A single proline, set in a loop of bacterial allophanate hydrolase, lies where two helices of a 65-residue minibinder meet their target.

The target sequence is: MTAAQIPLAVVGAHLTGQPLNGQLQELHARLVRTCTTAPIYRLYALSGGSIPKPGLIRQGAGELGYAIELEVWEMSPAGFGLFVAQIPSPLGIGTLILEDGTAVKGFLCEPFALVSALDISHLGGWRAYVASLKPP

The starting binder is: SKEEAEIAGMSPVEKARYFFNKATWEFLQAYLASGAKPKYYRKAQRDFLRAYRKLKREQRREAAQ

Predicted structure:
Amino acid sequence: MTAAQIPLAVVGAHLTGQPLNGQLQELHARLVRTCTTAPIYRLYALSGGSIPKPGLIRQGAGELGYAIELEVWEMSPAGFGLFVAQIPSPLGIGTLILEDGTAVKGFLCEPFALVSALDISHLGGWRAYVASLKPP
Amino acid sequence: SKEEAEIAGMSPVEKARYFFNKATWEFLQAYLASGAKPKYYRKAQRDFLRAYRKLKREQRREAAQ
Repeated sequence: MTAAQIPLAVVGAHLTGQPLNGQLQELHARLVRTCTTAPIYRLYALSGGSIPKPGLIRQGAGELGYAIELEVWEMSPAGFGLFVAQIPSPLGIGTLILEDGTAVKGFLCEPFALVSALDISHLGGWRAYVASLKPP
Repeated sequence: SKEEAEIAGMSPVEKARYFFNKATWEFLQAYLASGAKPKYYRKAQRDFLRAYRKLKREQRREAAQ
């Protein structure tokens, strides 16, 4: 019997092709799914920190939301613990609702960090936003 | 050039945003090309942080008007 694996949704710097994806590789995490959230989220480009990254926020009742691109990676319980312990403010782990209605642990952002953050939700995901920055 | 003319027509906050976007792109490219080793992307990171602080200053100045 293999040890249980813990799925974790990533929406920004840990996505395939993004700067911190290597942290998942170092934990021997496995990509298991690429999809979107349910259309009840907004994504912001955060203005703090030492590396560009987004913040994902669940919208409240009556607020307009978007489906946001994500990847689900599986890792050992020990790997999950080490990974989560290193997550810096204002990011944290909560429960995300995916496009098919299932729930998975994933990155969310504390609301205080959104002051002056750029709402990039209309682009559908972090990788689309980064691509939009490419010089002409 | 056309780019230079477009920049010249920007407000201070628009110009700061333009250079912040450019610095963000350049840092991400340097980080990915360097295999995440700090000595190879350190300048791009400093430029990104400088552009970020400039943008925040201009946004604050505009909001105070």

That proline is the target's P52. The binder's second helix covers it, along with its neighbor I51, P19 in another target loop, and V130 and L133 in a target helix. The binder's third helix runs beside the target loop from S47 to P52. All the structures and changes in binding we discuss are computed, and none is measured. Each round mutates the best design so far, which we call the reference.

We begin with L28->S in the binder's second helix, which is strongly disfavored by the calculation. The leucine nestles among the target's P19, P52 and V130, whereas the serine variant cannot be placed with confidence. A small polar group probably cannot bridge these nonpolar surfaces. We keep the leucine.

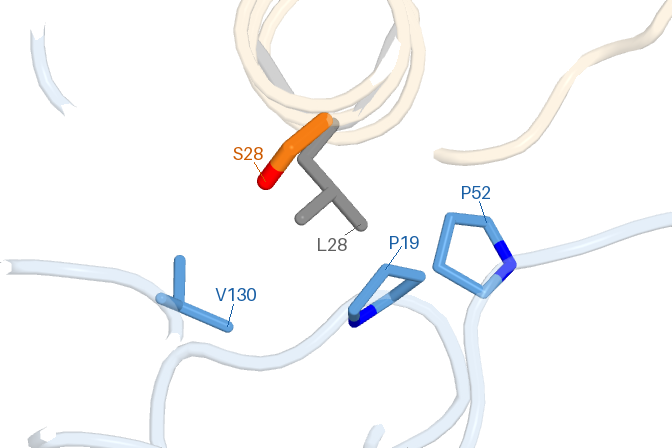
L28->S is laid onto the earlier pose, with the old side chain gray, the new one orange, and target residues P19, P52 and V130 blue. Throughout, dashed lines are the polar contacts of just the one model drawn; the description keeps to bonds found in a majority of the models.

Next, E6->L in the first helix is expected to enhance affinity. Neither side chain touches the target steadily in this comparison, so the contacts do not explain the gain. This variant becomes the reference.

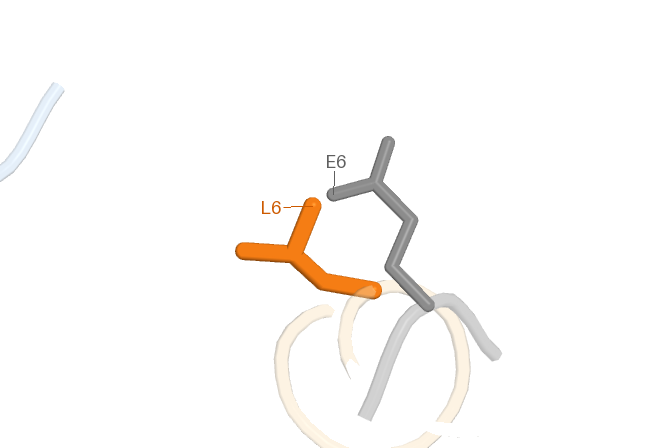
E6->L is shown with no target residue close enough to draw.

In the third helix, Y52->E is predicted to boost binding greatly. The tyrosine rests against the target's S47. Glutamate keeps that contact and adds a hydrogen bond to the backbone of target G48, although binder F27 loses touch with target S50. The new bond is a plausible source of the gain, since loops often leave backbone groups free for a partner. We carry E52 forward.

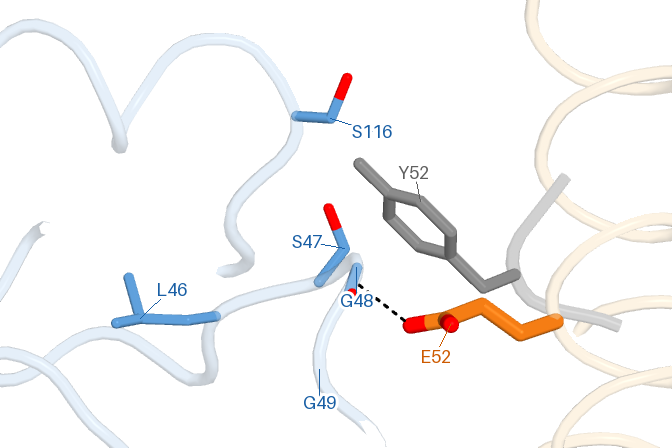
Y52->E appears beside target residues S47, G48 and G49.

The mutation F27->Q, in the second helix, is computed to be very unfavorable. Phenylalanine covers the target's I51 and P52. Glutamine retains P52 and hydrogen-bonds to the backbone of target S50, but gives up I51. Here a backbone bond apparently cannot repay the loss of nonpolar packing, and the reference stands.

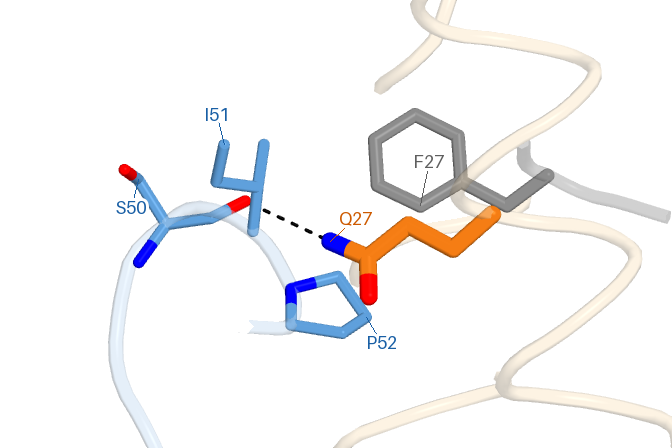
F27->Q is shown with target residues S50, I51 and P52.

Now we take T24->M/F27->K/Q45->T, which is expected to reduce affinity sharply. Methionine extends to the target's W126 and Y129, but lysine trades packing on I51 and P52 for a bond to the S50 backbone. Meanwhile, threonine at binder position 45 loses the bond that glutamine makes to that same backbone. We cannot assign the damage to one mutation, and we keep none.

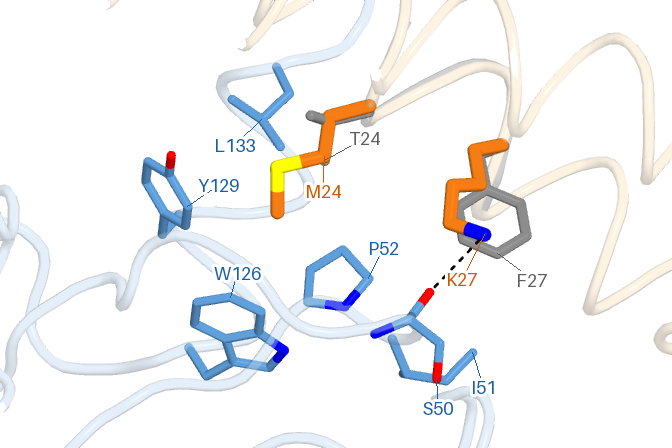
T24->M/F27->K is shown among target residues S50, I51, P52, W126, Y129 and L133.

Farther along the second helix, L32->H is predicted to diminish binding. Leucine leans on the target's Q18, while histidine meets G17 instead. The more polar ring may fit this loop less well, so leucine stays.

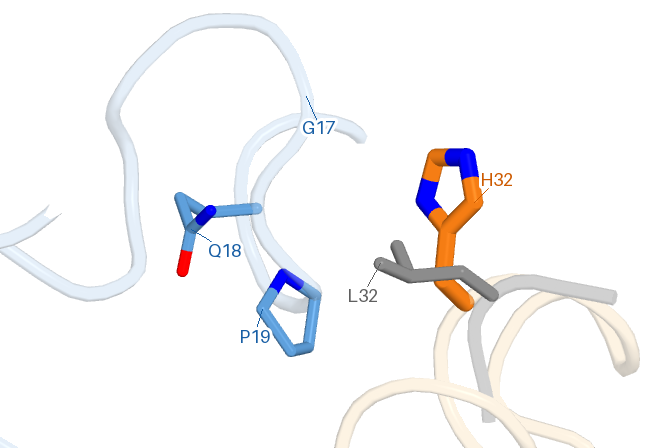
L32->H appears next to target residues G17, Q18 and P19.

The combination T24->I/L28->A/E52->R is heavily disfavored by the calculation. Isoleucine keeps the threonine's partners, and arginine bonds to the target backbone at S47, G48 and G49. Alanine, however, only grazes the target, leaving P19 and P52 without the leucine's packing. That gap is a likely cost, though this round cannot separate the mutations. The reference is unchanged.

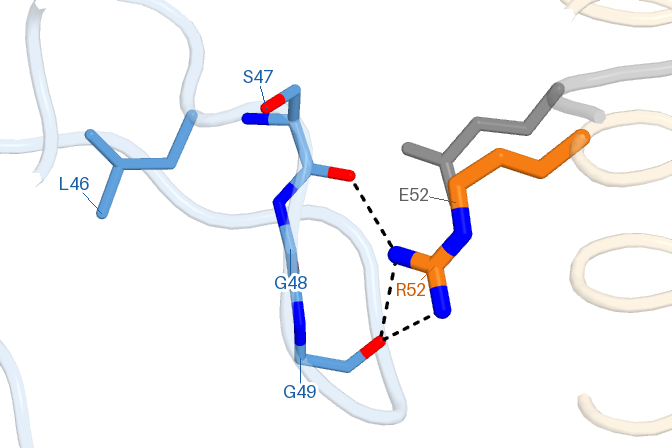
E52->R is shown along target residues L46 through G49.

With L28->Y/L32->E/Q45->E, the result is computed to be highly unfavorable. Tyrosine preserves the leucine's contacts and adds hydrogen bonds to the target's Q18, W126 and P52 backbone. But binder E32 lets go of target Q18, and binder E45 merely brushes S50. Those losses or the tyrosine's bulk could be responsible. Extra contacts at one position do not guarantee a better design, and we set this one aside.

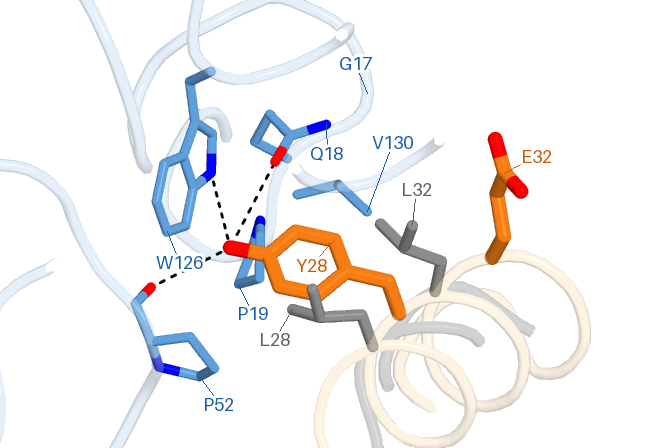
L28->Y/L32->E appears with target residues Q18, P19, P52, W126 and V130.

In the next round, W25->D is predicted to diminish binding severely. From the second helix, tryptophan spreads across the target's V130, L133, K134 and P135. With aspartate, no reliable binding arrangement emerges. A short, charged side chain presumably cannot replace that broad ring, so we retain tryptophan.

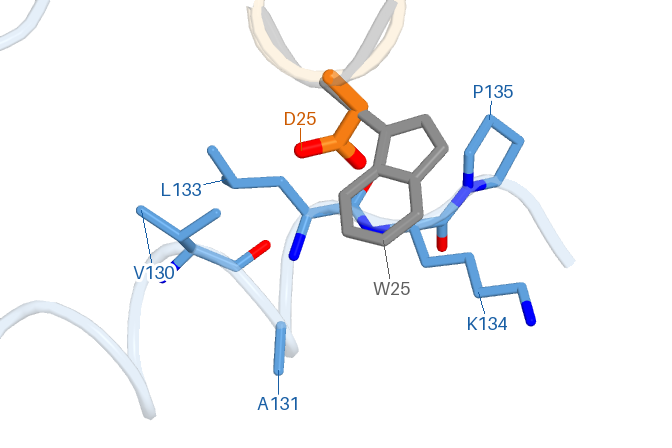
W25->D is laid onto the earlier pose beside target residues V130, L133, K134 and P135.

One position earlier, T24->Y is expected to reduce affinity substantially. Threonine fits between the target's P52 and L133. Tyrosine touches both and reaches W126, but binder L28 comes off target P52, and binder L32 comes off Q18. The ring seems to wedge nearby residues away from the surface, and it is not kept.

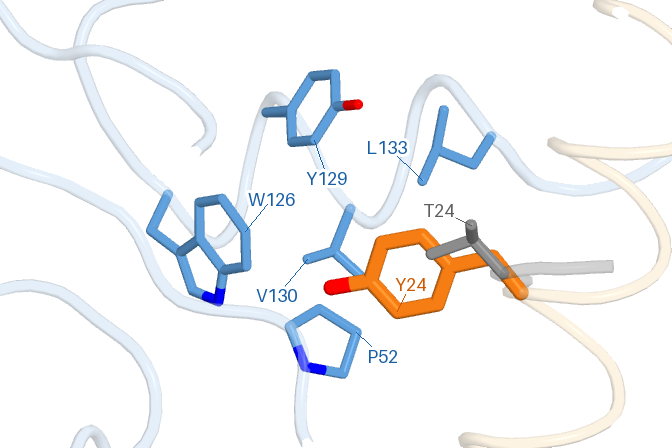
T24->Y is shown with target residues P52, W126 and L133.

Turning to L28->R, we find it strongly disfavored by the calculation. The binder adopts a different pose, with arginine forming a salt bridge to the target's E99 in place of the packing on P19, P52 and V130. This suggests that the original patch accommodates a charge poorly. Leucine remains.

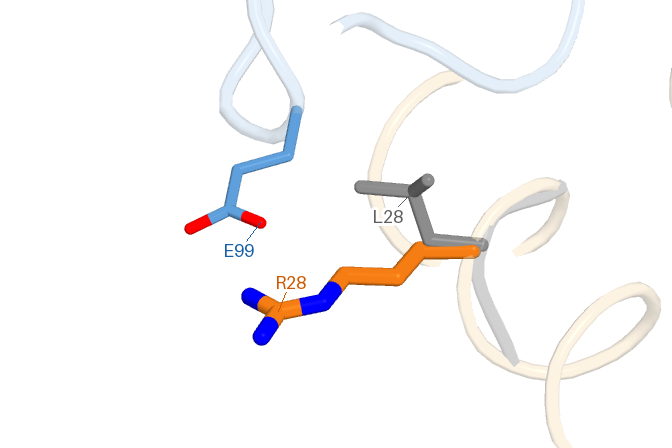
L28->R appears near target residue E99, with the old binder laid onto the new pose.

The mutation T24->I is computed to be unfavorable by a wide margin. Both side chains touch the target's P52 and L133, so the contacts offer no explanation. The space may be too tight for isoleucine, or the threonine hydroxyl may matter. We stay with threonine.

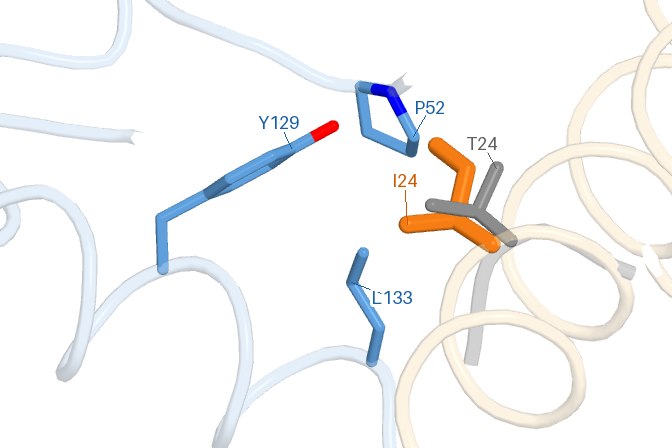
T24->I is shown beside target residues P52, Y129 and L133.

Together, R17->Q/F27->L/Y31->M are favored by the calculation. All lie in the second helix. Glutamine gives up a glancing contact with target L118, and leucine preserves the packing on I51 and P52. Methionine touches both P19 and I51, where the reference's tyrosine touches only P19. Better coverage of target I51 may help, but no mutation is tested alone here. All three enter the reference.

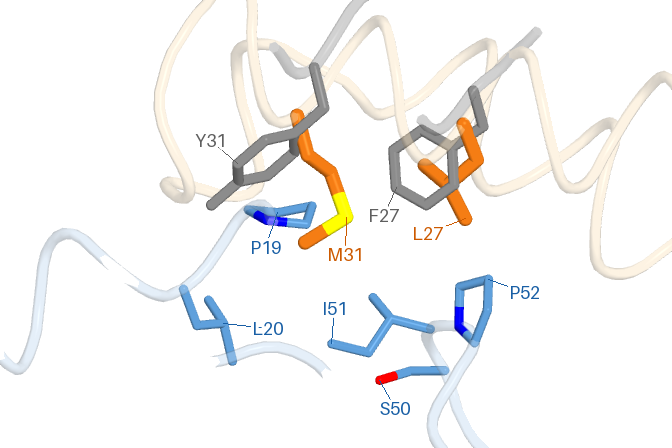
F27->L/Y31->M appears against target residues P19, I51 and P52.

Back in the third helix, K56->T leaves predicted binding about the same. Lysine only skims the target's S47 and G48, and threonine makes no lasting contact, so there seems little to lose. The reference keeps its lysine.

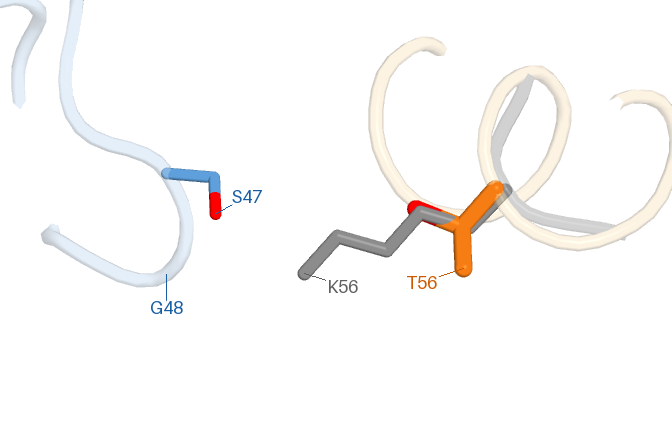
K56->T is shown near target residues S47 and G48.

For Q17->R/F48->W/K56->L, the calculation is essentially neutral. Arginine meets target L118, and leucine lightly touches S116. Tryptophan keeps the phenylalanine's hold on target I51 and P52 while adding G49 and S50. Elsewhere, binder L6 and K22 lose the contacts they have in the reference with target P136 and P135, respectively. Gains and losses may cancel, and we carry nothing forward.

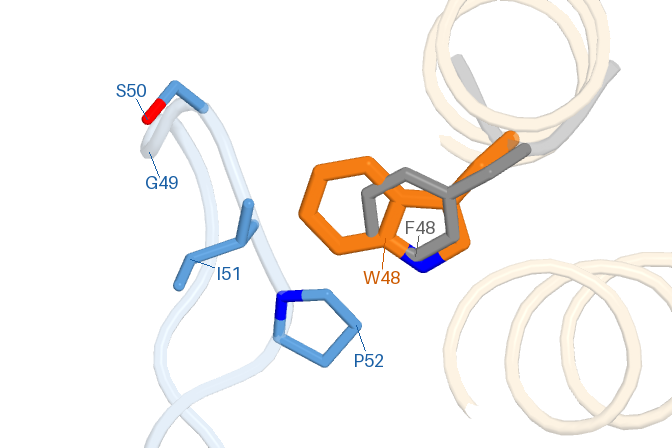
F48->W appears along target residues G49 through P52.

Reversing a charge with E52->K is expected to leave affinity roughly unchanged. Glutamate bonds to the target backbone at G48, while lysine does so at S47 and G49. Binder Q45 and F48 also gain contacts with target S50. We can infer that reaching the loop's backbone matters more than the sign of the charge. Glutamate stays.

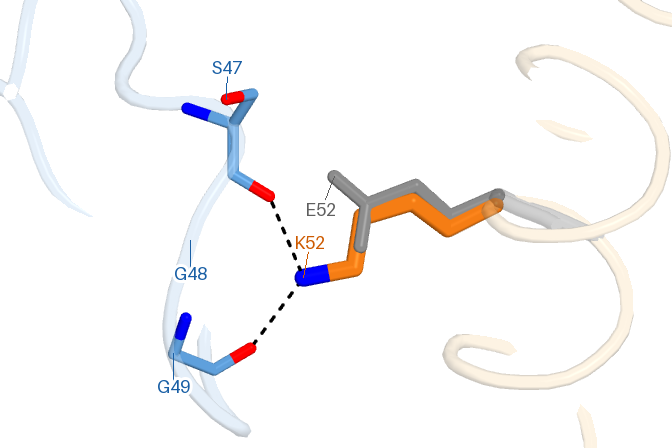
E52->K is shown beside target residues S47, G48 and G49.

The best design of the series therefore carries E6->L/R17->Q/F27->L/Y31->M/Y52->E. It is predicted to bind far better than the start, and its interface is modelled with confidence.

Its sequence is: SKEEALIAGMSPVEKAQYFFNKATWELLQAMLASGAKPKYYRKAQRDFLRAERKLKREQRREAAQ

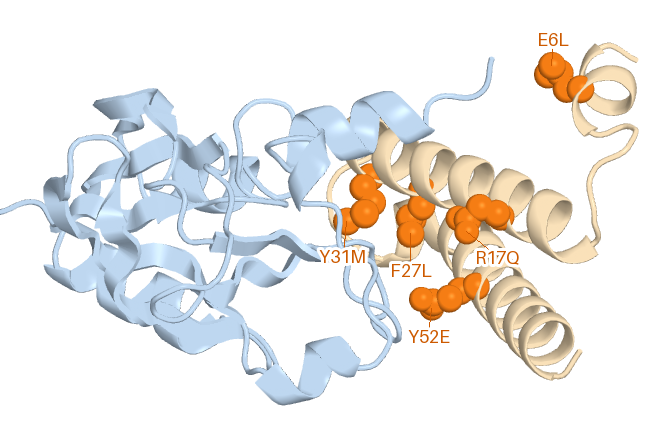
The final complex shows the target in pale blue and the binder in pale orange, with side chains that differ from the start as orange spheres.

So what does this target want from a binder? The predictions favor a largely nonpolar face on the second helix. Binder W25 lies across the target from V130 to P135, and binder L28 bridges P19, P52 and V130. Between target P52 and L133, the compact threonine at binder position 24 is preferred to both isoleucine and tyrosine. Binder L27, M31 and F48 surround target I51, and binder L32 rests on Q18 and P19. Leucine is also favored at binder position 6, where it touches target P136 in the final model, though the reason for its benefit is uncertain.

On the third helix, the predictions favor a flexible polar side chain of either charge at position 52, able to bond to the target backbone from S47 to G49. Binder Q45 supplies a similar bond to S50, although it is never tested alone, and position 56 appears tolerant. The calculations argue against enlarging binder position 24, putting a small polar or charged residue in place of W25 or L28, and exchanging nonpolar packing for polar groups at positions 27 and 32.